A flat, greasy protein surface ringed by positive charge poses an awkward problem: a binder must bury enough hydrophobic side chain to hold on, yet meet a rim of lysines and exposed backbone on polar terms. That is the situation on the bacterial RloB-like protein studied here, whose sequence may be one domain of a larger protein. The binder was a minibinder of 76 residues, built from three helices and rich in arginine. Mutations were tried in steps, each on the best design so far, called the baseline. Structures and effects on binding alike were computed, from a structure prediction model and its scoring of the interface; nothing was measured.

Target sequence: MMNKKTKPSIQIWCEGKTEEDYFNSLFKYLNYDNVKIDVKNLKNNNSYKNILYGIEKALYIDKLIIVMDLDRAKHDTNELKNLEKLIKHIKKSQDKYLFLTLDDFEDWLRFHFVDNSKNNKTNFYRNLGYSDNKNFKSSTNDLYSQILNKGVCIENAEKYFCNIAVFCNKQCEIDKIR

Starting binder sequence: MTRAEREERAIRRLARRGARIRRAYRARRARRRAARRRRGLDGDDDDEEFEYDPEQLEALESMNFEQQIKFILLDG

Predicted structure:
């Protein structure tokens, strides 16, 4: 057990197929060989309560990255309390990281492109050459490569995550949800 | 060396520094816990939070989401 050199195990927990495909294709592109990376799509188990429970049952994970939105906290007082518990846990952790999207994950993706208007009504998939969302969603397994092939402008997107990581001193504007 | 390679190298350097800070934190915590056991105060330790140093925090906070993910994967 302790005398065997194994790679650190890192899990990414996210809420949907687009995120899952983004991370899987990103990690394939990076090809880091110093870690074992598993991306977990939470699907219907994406409440803050379920995440807290999952943390208690997550054995043998050296680092945990959680990427999710604020929607439940905006509409459910009990979930807001659970989010506050989660944030407290994350801030005391050395190896857990929480990234909260202030809108949806597709805003992060949309802002990668040079022709990014201030109007966020333009669907992300049109920047990749798709005419409808259904065809886009069936073609996302290489999403990161598709973004790179279109030329990236990453600086516009950095403002759309609220970072509650152990290395971040700034608090998300959680208090403004109510 | 390309821009992407310089960025990756900088992130790796920052991650190595983080690993050193994390090791020092764990050593301090272990010493405090051992001292508390000798005085019979085991079990109710303080909740000292782990923290990177201010220069490292400034660098990390200036990173975008993708760069922060890379740091986490490389931070030791």
């Amino acid at each position: 057990m302790m005398n065997k050199k194994t790679k650190p195990s890192i899990q990414i927990w996210c809420e949907g197929k687009t995120e899952e495909d983004y991370f899987n294709s990103l990690f394939k592109y990076l090809n880091y060989d110093n870690v074992k990376i598993d991306v977990k799509n939470l699907k219907n188990n994406n409440s803050y309560k379920n995440i807290l429970y999952g943390i208690e049952k997550a054995l043998y994970i050296d680092k945990l990255i959680i990427v999710m939105d604020l929607d439940r906290a905006k509409h459910d007082t009990n979930e807001l309390k659970n989010l506050e518990k989660l944030i407290k846990h994350i801030k005391k952790s050395q190896d857990k990281y929480l990234f909260l999207t202030l809108d949806d994950f597709e805003d992060w993706l949309r802002f990668h492109f040079v022709d990014n208007s201030k109007n966020n009504k333009t669907n992300f998939y049109r920047n990749l050459g798709y005419s409808d969302n259904k065809n886009f969603k069936s073609s996302t397994n290489d999403l990161y490569s598709q973004i790179l092939n279109k030329g990236v402008c990453i600086e516009n997107a950095e403002k759309y995550f609220c970072n509650i990581a152990v290395f971040c001193n700034k608090q998300c504007e959680i208090d403004k949800i109510r | 060396m390309t821009r992407a390679e310089r960025e990756e190298r900088a992130i790796r350097r920052l991650a190595r520094r983080g690993a050193r800070i994390r090791r020092a934190y764990r050593a301090r915590r272990a010493r405090r816990r051992a001292a508390r056991r000798r005085r019979g105060l085991d079990g109710d330790d303080d909740d000292e939070e782990f923290e990177y140093d201010p220069e490292q925090l400034e660098a990390l906070e200036s990173m975008n989401f993708e760069q922060q993910i890379k740091f986490i994967l490389l931070d030791g």

On the target, Phe23, Phe27, Ile65, Tyr97 and Phe99 formed much of the greasy surface, with Ile10, Tyr32 and Ile37 to one side and Phe167 to another. Lys63, Lys91 and Lys92 supplied positive charge, and Gln94 a polar edge. In the starting model, the binder's helix 3 covered the greasy surface with Phe65, Ile69, Ile72 and Leu73. Helix 1 reached Tyr32 and Gln94, while Tyr52, Leu57 and Leu60 lay against Phe167.

The first step joined Phe50Pro, in the loop before helix 2, with Leu57Phe, in helix 2. Together they were expected to hurt binding severely, so the baseline stayed as it was. Phe50 had rested on the target's Gln94 and Leu57 on its Phe167. The model no longer placed either new side chain with confidence. Proline's small, rigid ring perhaps could not replace the broad face of phenylalanine, but the pairing leaves the blame unassigned.

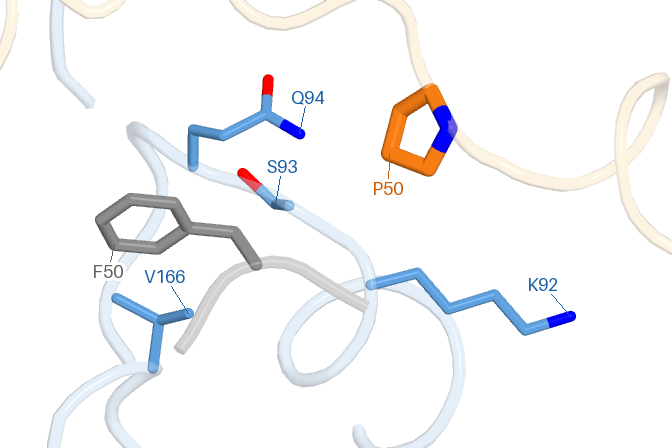
Close-up of Phe50Pro, the variant laid onto the baseline's pose, with the old side chain in gray, the new one in orange and target residues Lys92, Ser93, Gln94 and Val166 in blue. The close-ups each come from a single predicted structure, whose polar contacts are dashed; a bond that most other predictions lack is treated as absent in the text.

Next came Ser62Gly in helix 2 and Gln68Tyr in helix 3. The pair was predicted to be severely harmful, and neither was kept. Ser62 had made no steady contact with the target, whereas Gln68 had lain against Phe99 and Phe167. With both mutations in place, the model lost confidence in where these residues sat. Tyrosine's extra bulk may have been hard to fit beside those two rings.

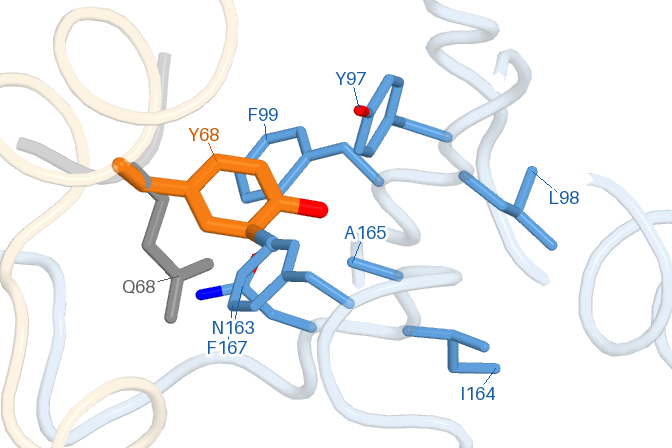
Close-up of Gln68Tyr with target residues Tyr97, Leu98, Phe99, Asn163, Ile164, Ala165 and Phe167.

Tyr52Trp, in the loop, and Leu57Lys, in helix 2, were then tested together. No real change in binding was expected, and the baseline was retained. Trp52 still covered the target's Phe167, as Tyr52 had, while Lys57 made only slight contact with it. Elsewhere, the binder's Asp75 gained a salt bridge to Lys63 and Glu66 lost its contact with Trp108. One aromatic side chain replacing another may have preserved much of the local packing.

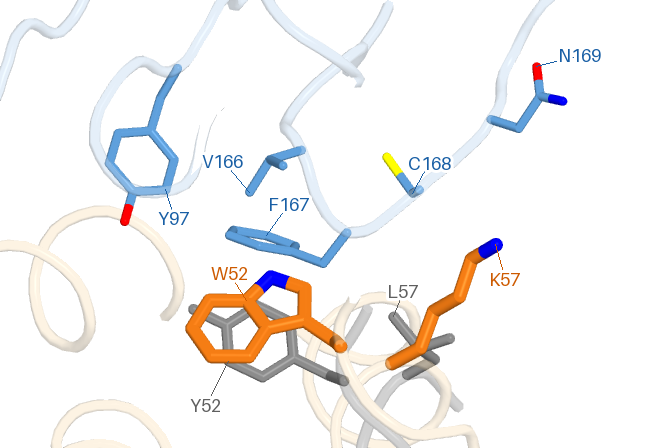
Close-up of Leu57Lys and Tyr52Trp with target residues Tyr97, Val166, Phe167, Cys168 and Asn169.

The following step put Leu57Val in helix 2 and Ile72Arg in helix 3. It was expected to hurt badly, and the baseline did not change. Ile72 had packed among Ile65, Tyr97, Phe99 and Phe167 of the target; Arg72 kept its backbone hydrogen bond to Lys63 but packed only on Tyr97. Val57 lost steady contact, the whole pose shifted, and Tyr52 and Phe71 came away from Phe167. A likely reason is that a charged side chain was ill suited to so greasy a spot.

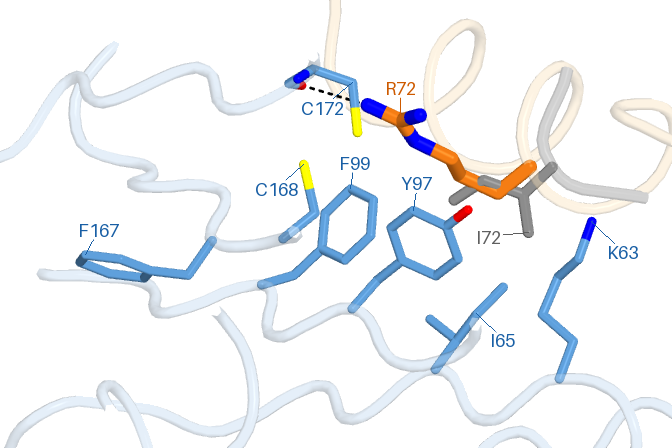
Close-up of Ile72Arg with target residues Lys63, Ile65, Tyr97, Phe99, Phe167, Cys168 and Cys172.

Glu8Pro in helix 1 was paired with Ile69Leu in helix 3. Binding was expected to suffer, and both were dropped. Glu8 had hydrogen-bonded to the target's Tyr32 and rested on it; Pro8 made no steady contact, plausibly because it has no polar side chain to offer. Leu69 touched Phe23 and Ile65 but gave up Ile69's contacts with Phe27 and Phe99. The backbone hydrogen bond from Leu73 to Asn34 also went, and the two mutations' shares cannot be separated.

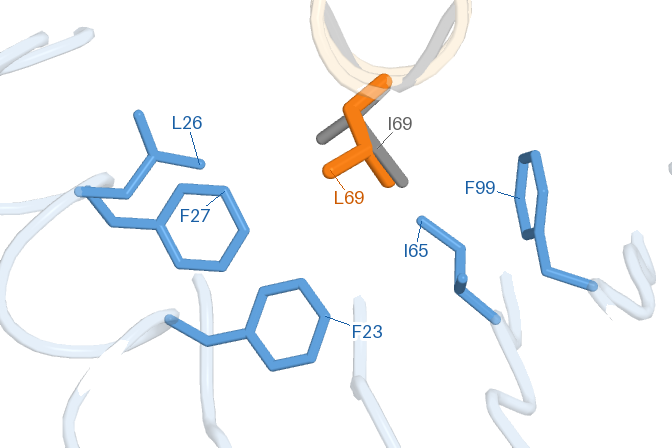
Close-up of Ile69Leu with target residues Phe23, Leu26, Phe27, Ile65 and Phe99.

Leu57Trp, in helix 2, and Asn64Met, in the loop between helices 2 and 3, made up the next step. The prediction was severe harm, leaving the baseline in place. Leu57 had packed on the target's Phe167 and Asn64 on its Glu158, but neither replacement was placed confidently. Methionine may have been a poor partner for the charged glutamate, having lost asparagine's polar group.

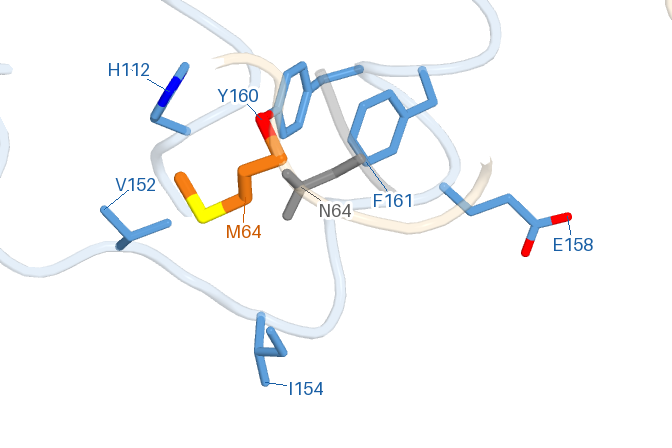
Close-up of Asn64Met with target residues His112, Val152, Ile154, Glu158, Tyr160 and Phe161.

Leu57Ala in helix 2 was then combined with Leu74Ile near the end of helix 3. Together they were expected to hurt severely, and the baseline stood. Ile74 still packed on the target's Tyr32, as Leu74 had. Ala57, however, no longer reached Phe167, and Tyr52 and Ile72 lost that residue too, along with Asp75's backbone hydrogen bond to Lys63. The smaller alanine may have left a gap beside Phe167.

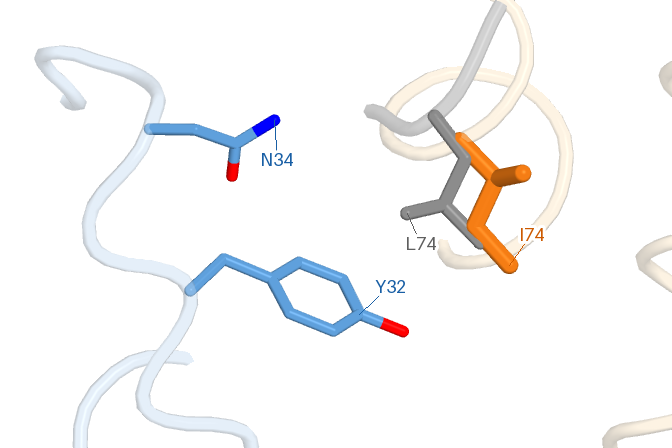
Close-up of Leu74Ile with target residues Tyr32 and Asn34.

Two positions on the greasy face of helix 3 changed together in Phe65Ile and Leu73Thr. Severe harm was again expected, and neither was carried forward. Phe65 had sat among the target's Phe23, Phe99, Phe105, Trp108 and Phe161, and Leu73 among Ile10, Phe27, Tyr32 and Ile37. Neither replacement settled into a confident position. Losing an aromatic ring at one site and greasy surface at the other could both have weakened the packing.

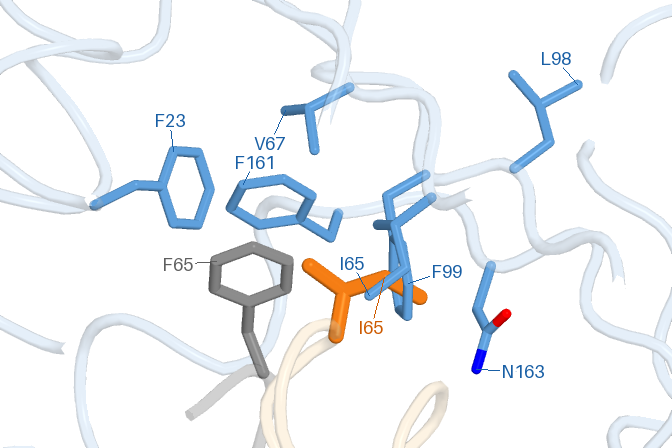
Close-up of Phe65Ile, the variant laid onto the baseline's pose, with target residues Phe23, Ile65, Val67, Leu98, Phe99, Phe161 and Asn163.

Glu61Arg, in helix 2, went in with Asn64Ser, in the loop after it. Binding was expected to stay about the same, so the baseline was unchanged. Glu61 had packed on the target's Cys168; Arg61 moved to neighboring Asn169. Ser64 kept Asn64's contact with Glu158, perhaps because it too is small and polar. Phe65 gained a backbone hydrogen bond to Glu158, while Glu66 lost Trp108.

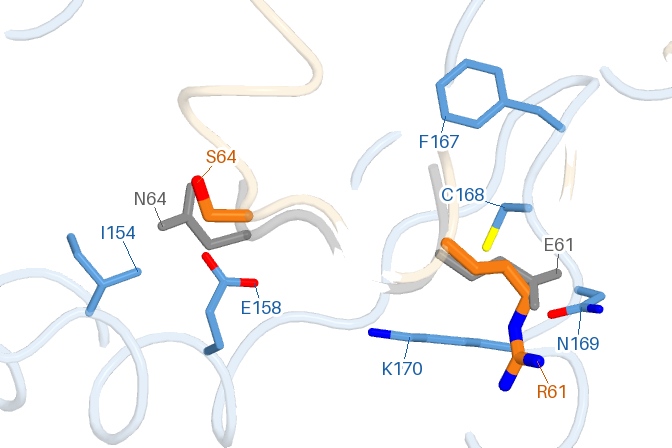
Close-up of Glu61Arg and Asn64Ser with target residues Ile154, Glu158, Phe167, Cys168, Asn169 and Lys170.

Glu49Tyr, in the loop before helix 2, and Gly76Tyr, at the binder's final residue, were tried as a pair. They were expected neither to help nor to hurt appreciably, and the baseline was kept. Glu49 had only grazed Lys91 and Lys92, whereas Tyr49 packed on Lys92. Gly76 had just brushed Lys63; Tyr76 spread over Pro8 and Val35. The contacts do not explain why this added packing brought no expected gain.

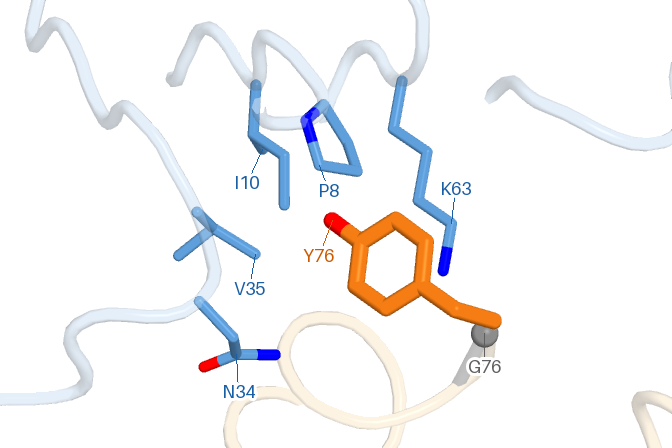
Close-up of Gly76Tyr with target residues Pro8, Ile10, Asn34, Val35 and Lys63.

The next step carried Phe50Leu in the loop and Phe65Tyr in helix 3. It was expected to hurt, and the baseline held. Leu50 still touched the target's Gln94. Tyr65 hydrogen-bonded to His112 and gained contacts with Ile154 and Glu158, but lost Phe23 and Phe105. Nearby, Tyr25 left Gln94, and Glu66 left Trp108 and Tyr144. The added hydroxyl may have suited this largely aromatic pocket poorly, despite its new hydrogen bond.

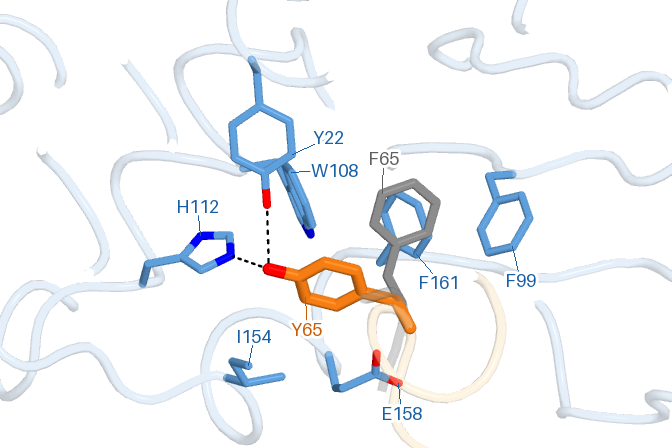
Close-up of Phe65Tyr with target residues Tyr22, Phe99, Trp108, His112, Ile154, Glu158 and Phe161.

Glu66Val in helix 3 was joined by Gly76Asn at the chain's end. The pair was expected to help, and both mutations entered the baseline. Glu66 had packed on the target's Trp108 and Tyr144 and hydrogen-bonded to Tyr144; Val66 only grazed Tyr22, Leu26, Tyr144 and Ile154. Asn76 packed on Pro8, Arg22 gained a hydrogen bond to the backbone of Gln94, and Lys70 reached Tyr32. Removing a charge from beside greasy residues may have helped, though the mutations were not tested apart.

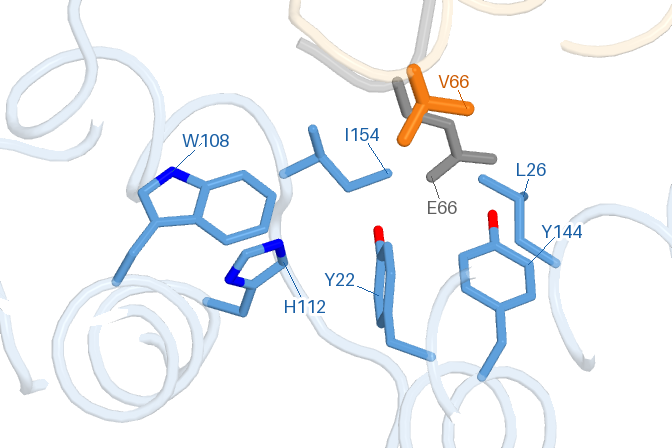
Close-up of Glu66Val with target residues Tyr22, Leu26, Trp108, His112, Tyr144 and Ile154.

On this updated baseline, Ile72Ala in helix 3 was tested with Asn76Phe at the chain's end. Binding was expected to be hurt, and the baseline kept Ile72 and Asn76. Ala72 retained the backbone hydrogen bond to Lys63 and touched Ile65, Tyr97 and Phe99, but no longer Phe167. Phe76 spread over Pro8, Ile10, Val35 and Lys63. Ile69 lost Ile65, and Lys70 lost Tyr32. The extra contact at the end perhaps did not make up for the smaller side chain at 72.

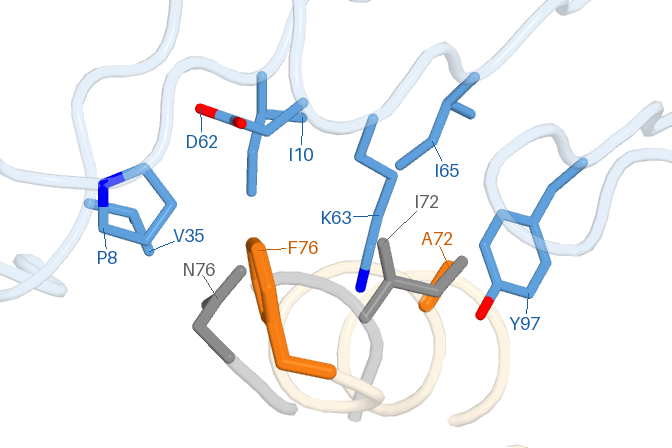
Close-up of Ile72Ala and Asn76Phe with target residues Pro8, Ile10, Val35, Asp62, Lys63, Ile65 and Tyr97.

Arg12Thr in helix 1 and Phe50Ile in the loop followed. The expected effect was harmful, and neither was adopted. Arg12 had only brushed the target's Tyr32, and Thr12 made no steady contact. Ile50 packed on Ser93 and Gln94, and Arg26 gained a hydrogen bond to Gln94. These contacts, if anything richer, do not account for the poorer prediction.

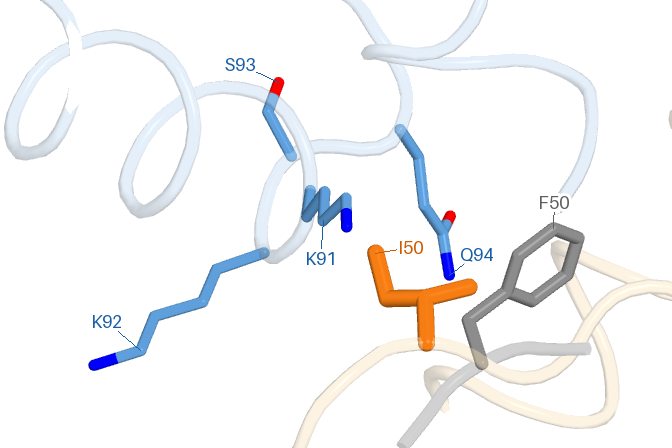
Close-up of Phe50Ile, the old binder laid onto the new pose, with target residues Lys91, Lys92, Ser93 and Gln94.

Leu57Phe returned in helix 2, now alongside Leu73Arg in helix 3. The two were expected to hurt severely, and the baseline remained. Leu57 had packed on Phe167, and Leu73 among Ile10, Phe27, Tyr32 and Ile37. Neither new side chain was placed with confidence. Arginine's charge was probably a poor match for that greasy pocket.

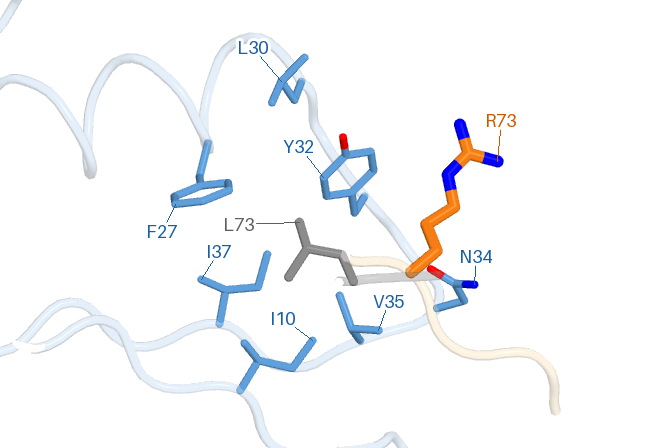
Close-up of Leu73Arg with target residues Ile10, Phe27, Leu30, Tyr32, Asn34, Val35 and Ile37.

Gln56Leu in helix 2 was combined with Asp75Ser, just past helix 3. The pair was expected to help, and both joined the baseline. Position 56 made no steady contact with the target before or after. Asp75 had paired its charge with Lys63; Ser75 gave that up but kept the backbone hydrogen bond to the same lysine. Across the interface, Arg22 and Arg26 gained hydrogen bonds to Gln94. Those new polar contacts may have contributed, but the credit cannot be divided.

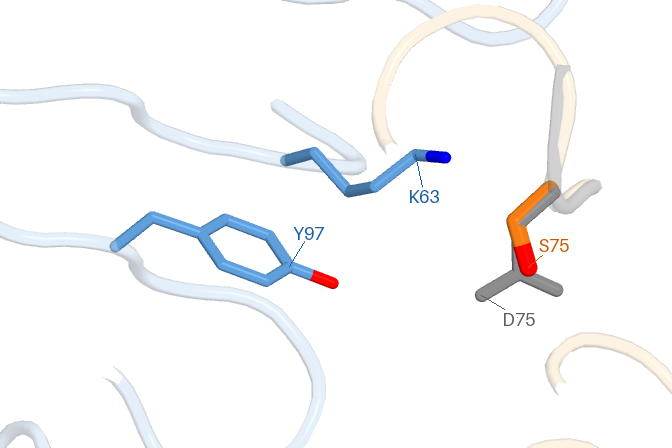
Close-up of Asp75Ser with target residues Lys63 and Tyr97.

Lys70Val in helix 3 and Asn76Ala at the chain's end were next. Severe harm was expected, so the baseline kept Lys70 and Asn76. Lys70 had lain along the target's Leu30 and Tyr32, while Asn76 had packed on Pro8 and hydrogen-bonded to Lys63. Both replacements lost a confident position. Alanine could not have supplied asparagine's side-chain polarity, though valine may equally have been at fault.

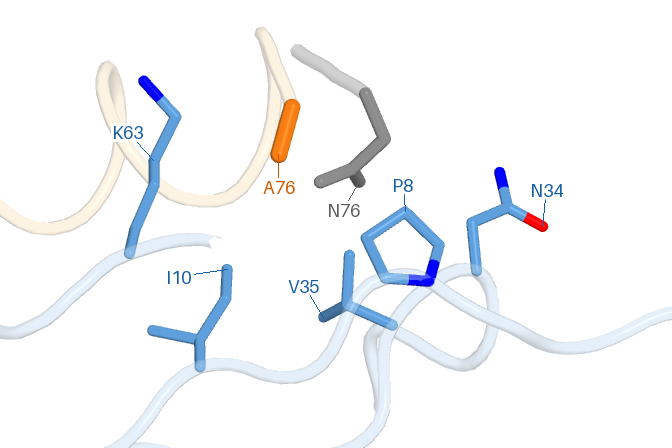
Close-up of Asn76Ala with target residues Pro8, Ile10, Asn34, Val35 and Lys63.

Leu57Trp, in helix 2, was then placed with Leu73Phe, in helix 3. Binding was expected to be hurt, and the baseline was left alone. Trp57 packed on Val166 and Phe167, where Leu57 had made only slight contact. Phe73 kept all of Leu73's neighbors, added Val35 and gained a backbone hydrogen bond to Asn34. Yet Ile69 lost Ile65 and Phe99, possibly because the larger side chains disturbed the packing around it.

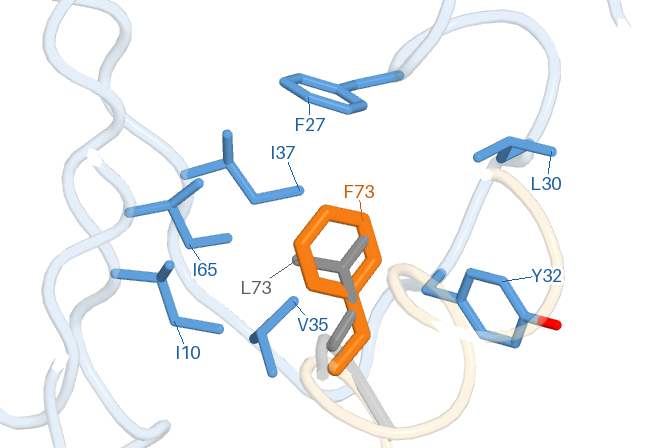
Close-up of Leu73Phe with target residues Ile10, Phe27, Leu30, Tyr32, Val35, Ile37 and Ile65.

The best design overall was therefore the starting binder with Gln56Leu, Glu66Val, Asp75Ser and Gly76Asn, predicted to bind far better than the start.

Final binder sequence: MTRAEREERAIRRLARRGARIRRAYRARRARRRAARRRRGLDGDDDDEEFEYDPELLEALESMNFVQQIKFILLSN

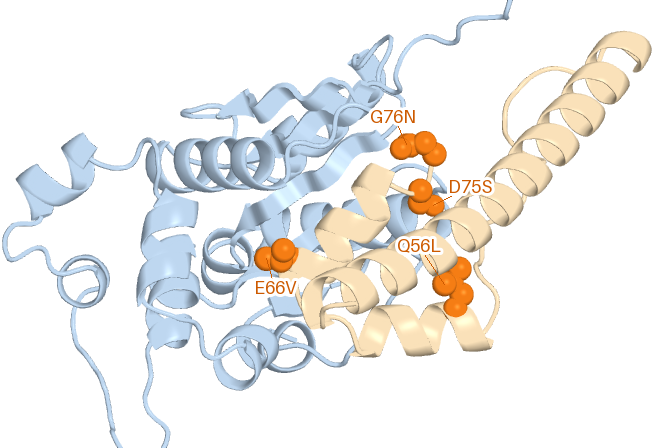
The whole final complex, with the target in pale blue, the binder in pale orange and the side chains that differ from the start as orange spheres.

What this target wants from a binder, as far as the predictions go, is a compact greasy face on helix 3. They favor phenylalanine at 65, isoleucine at 69 and 72, and leucine at 73, set against the target's aromatic and aliphatic residues. Every replacement tried at these positions came in a step expected to hurt, whether it was smaller, larger, polar or charged, though always with a second mutation. Gln68 and Lys70 also look worth keeping, on the thinner evidence of one paired test each.

Around that core, the predictions favor modest polar contacts. Asn76 can meet Pro8 and Lys63, Ser75 can keep a backbone hydrogen bond to Lys63, and Arg22 and Arg26 can reach Gln94. A salt bridge to Lys63 seems dispensable, and valine at 66 appears preferable to glutamate, but both hints come from paired mutations. Phenylalanine at 50 is the safer choice, since proline, leucine and isoleucine all appeared in harmful steps. Leucine at 57 is likewise the cautious option: no replacement there was expected to help, although lysine alongside Trp52 was tolerated.

The things to avoid are charge within the greasy face and added bulk taken as a gain in itself. Larger side chains at 57, 73 and 76 often made more contacts without any expected benefit. New contacts are worth having only if the packing around them survives.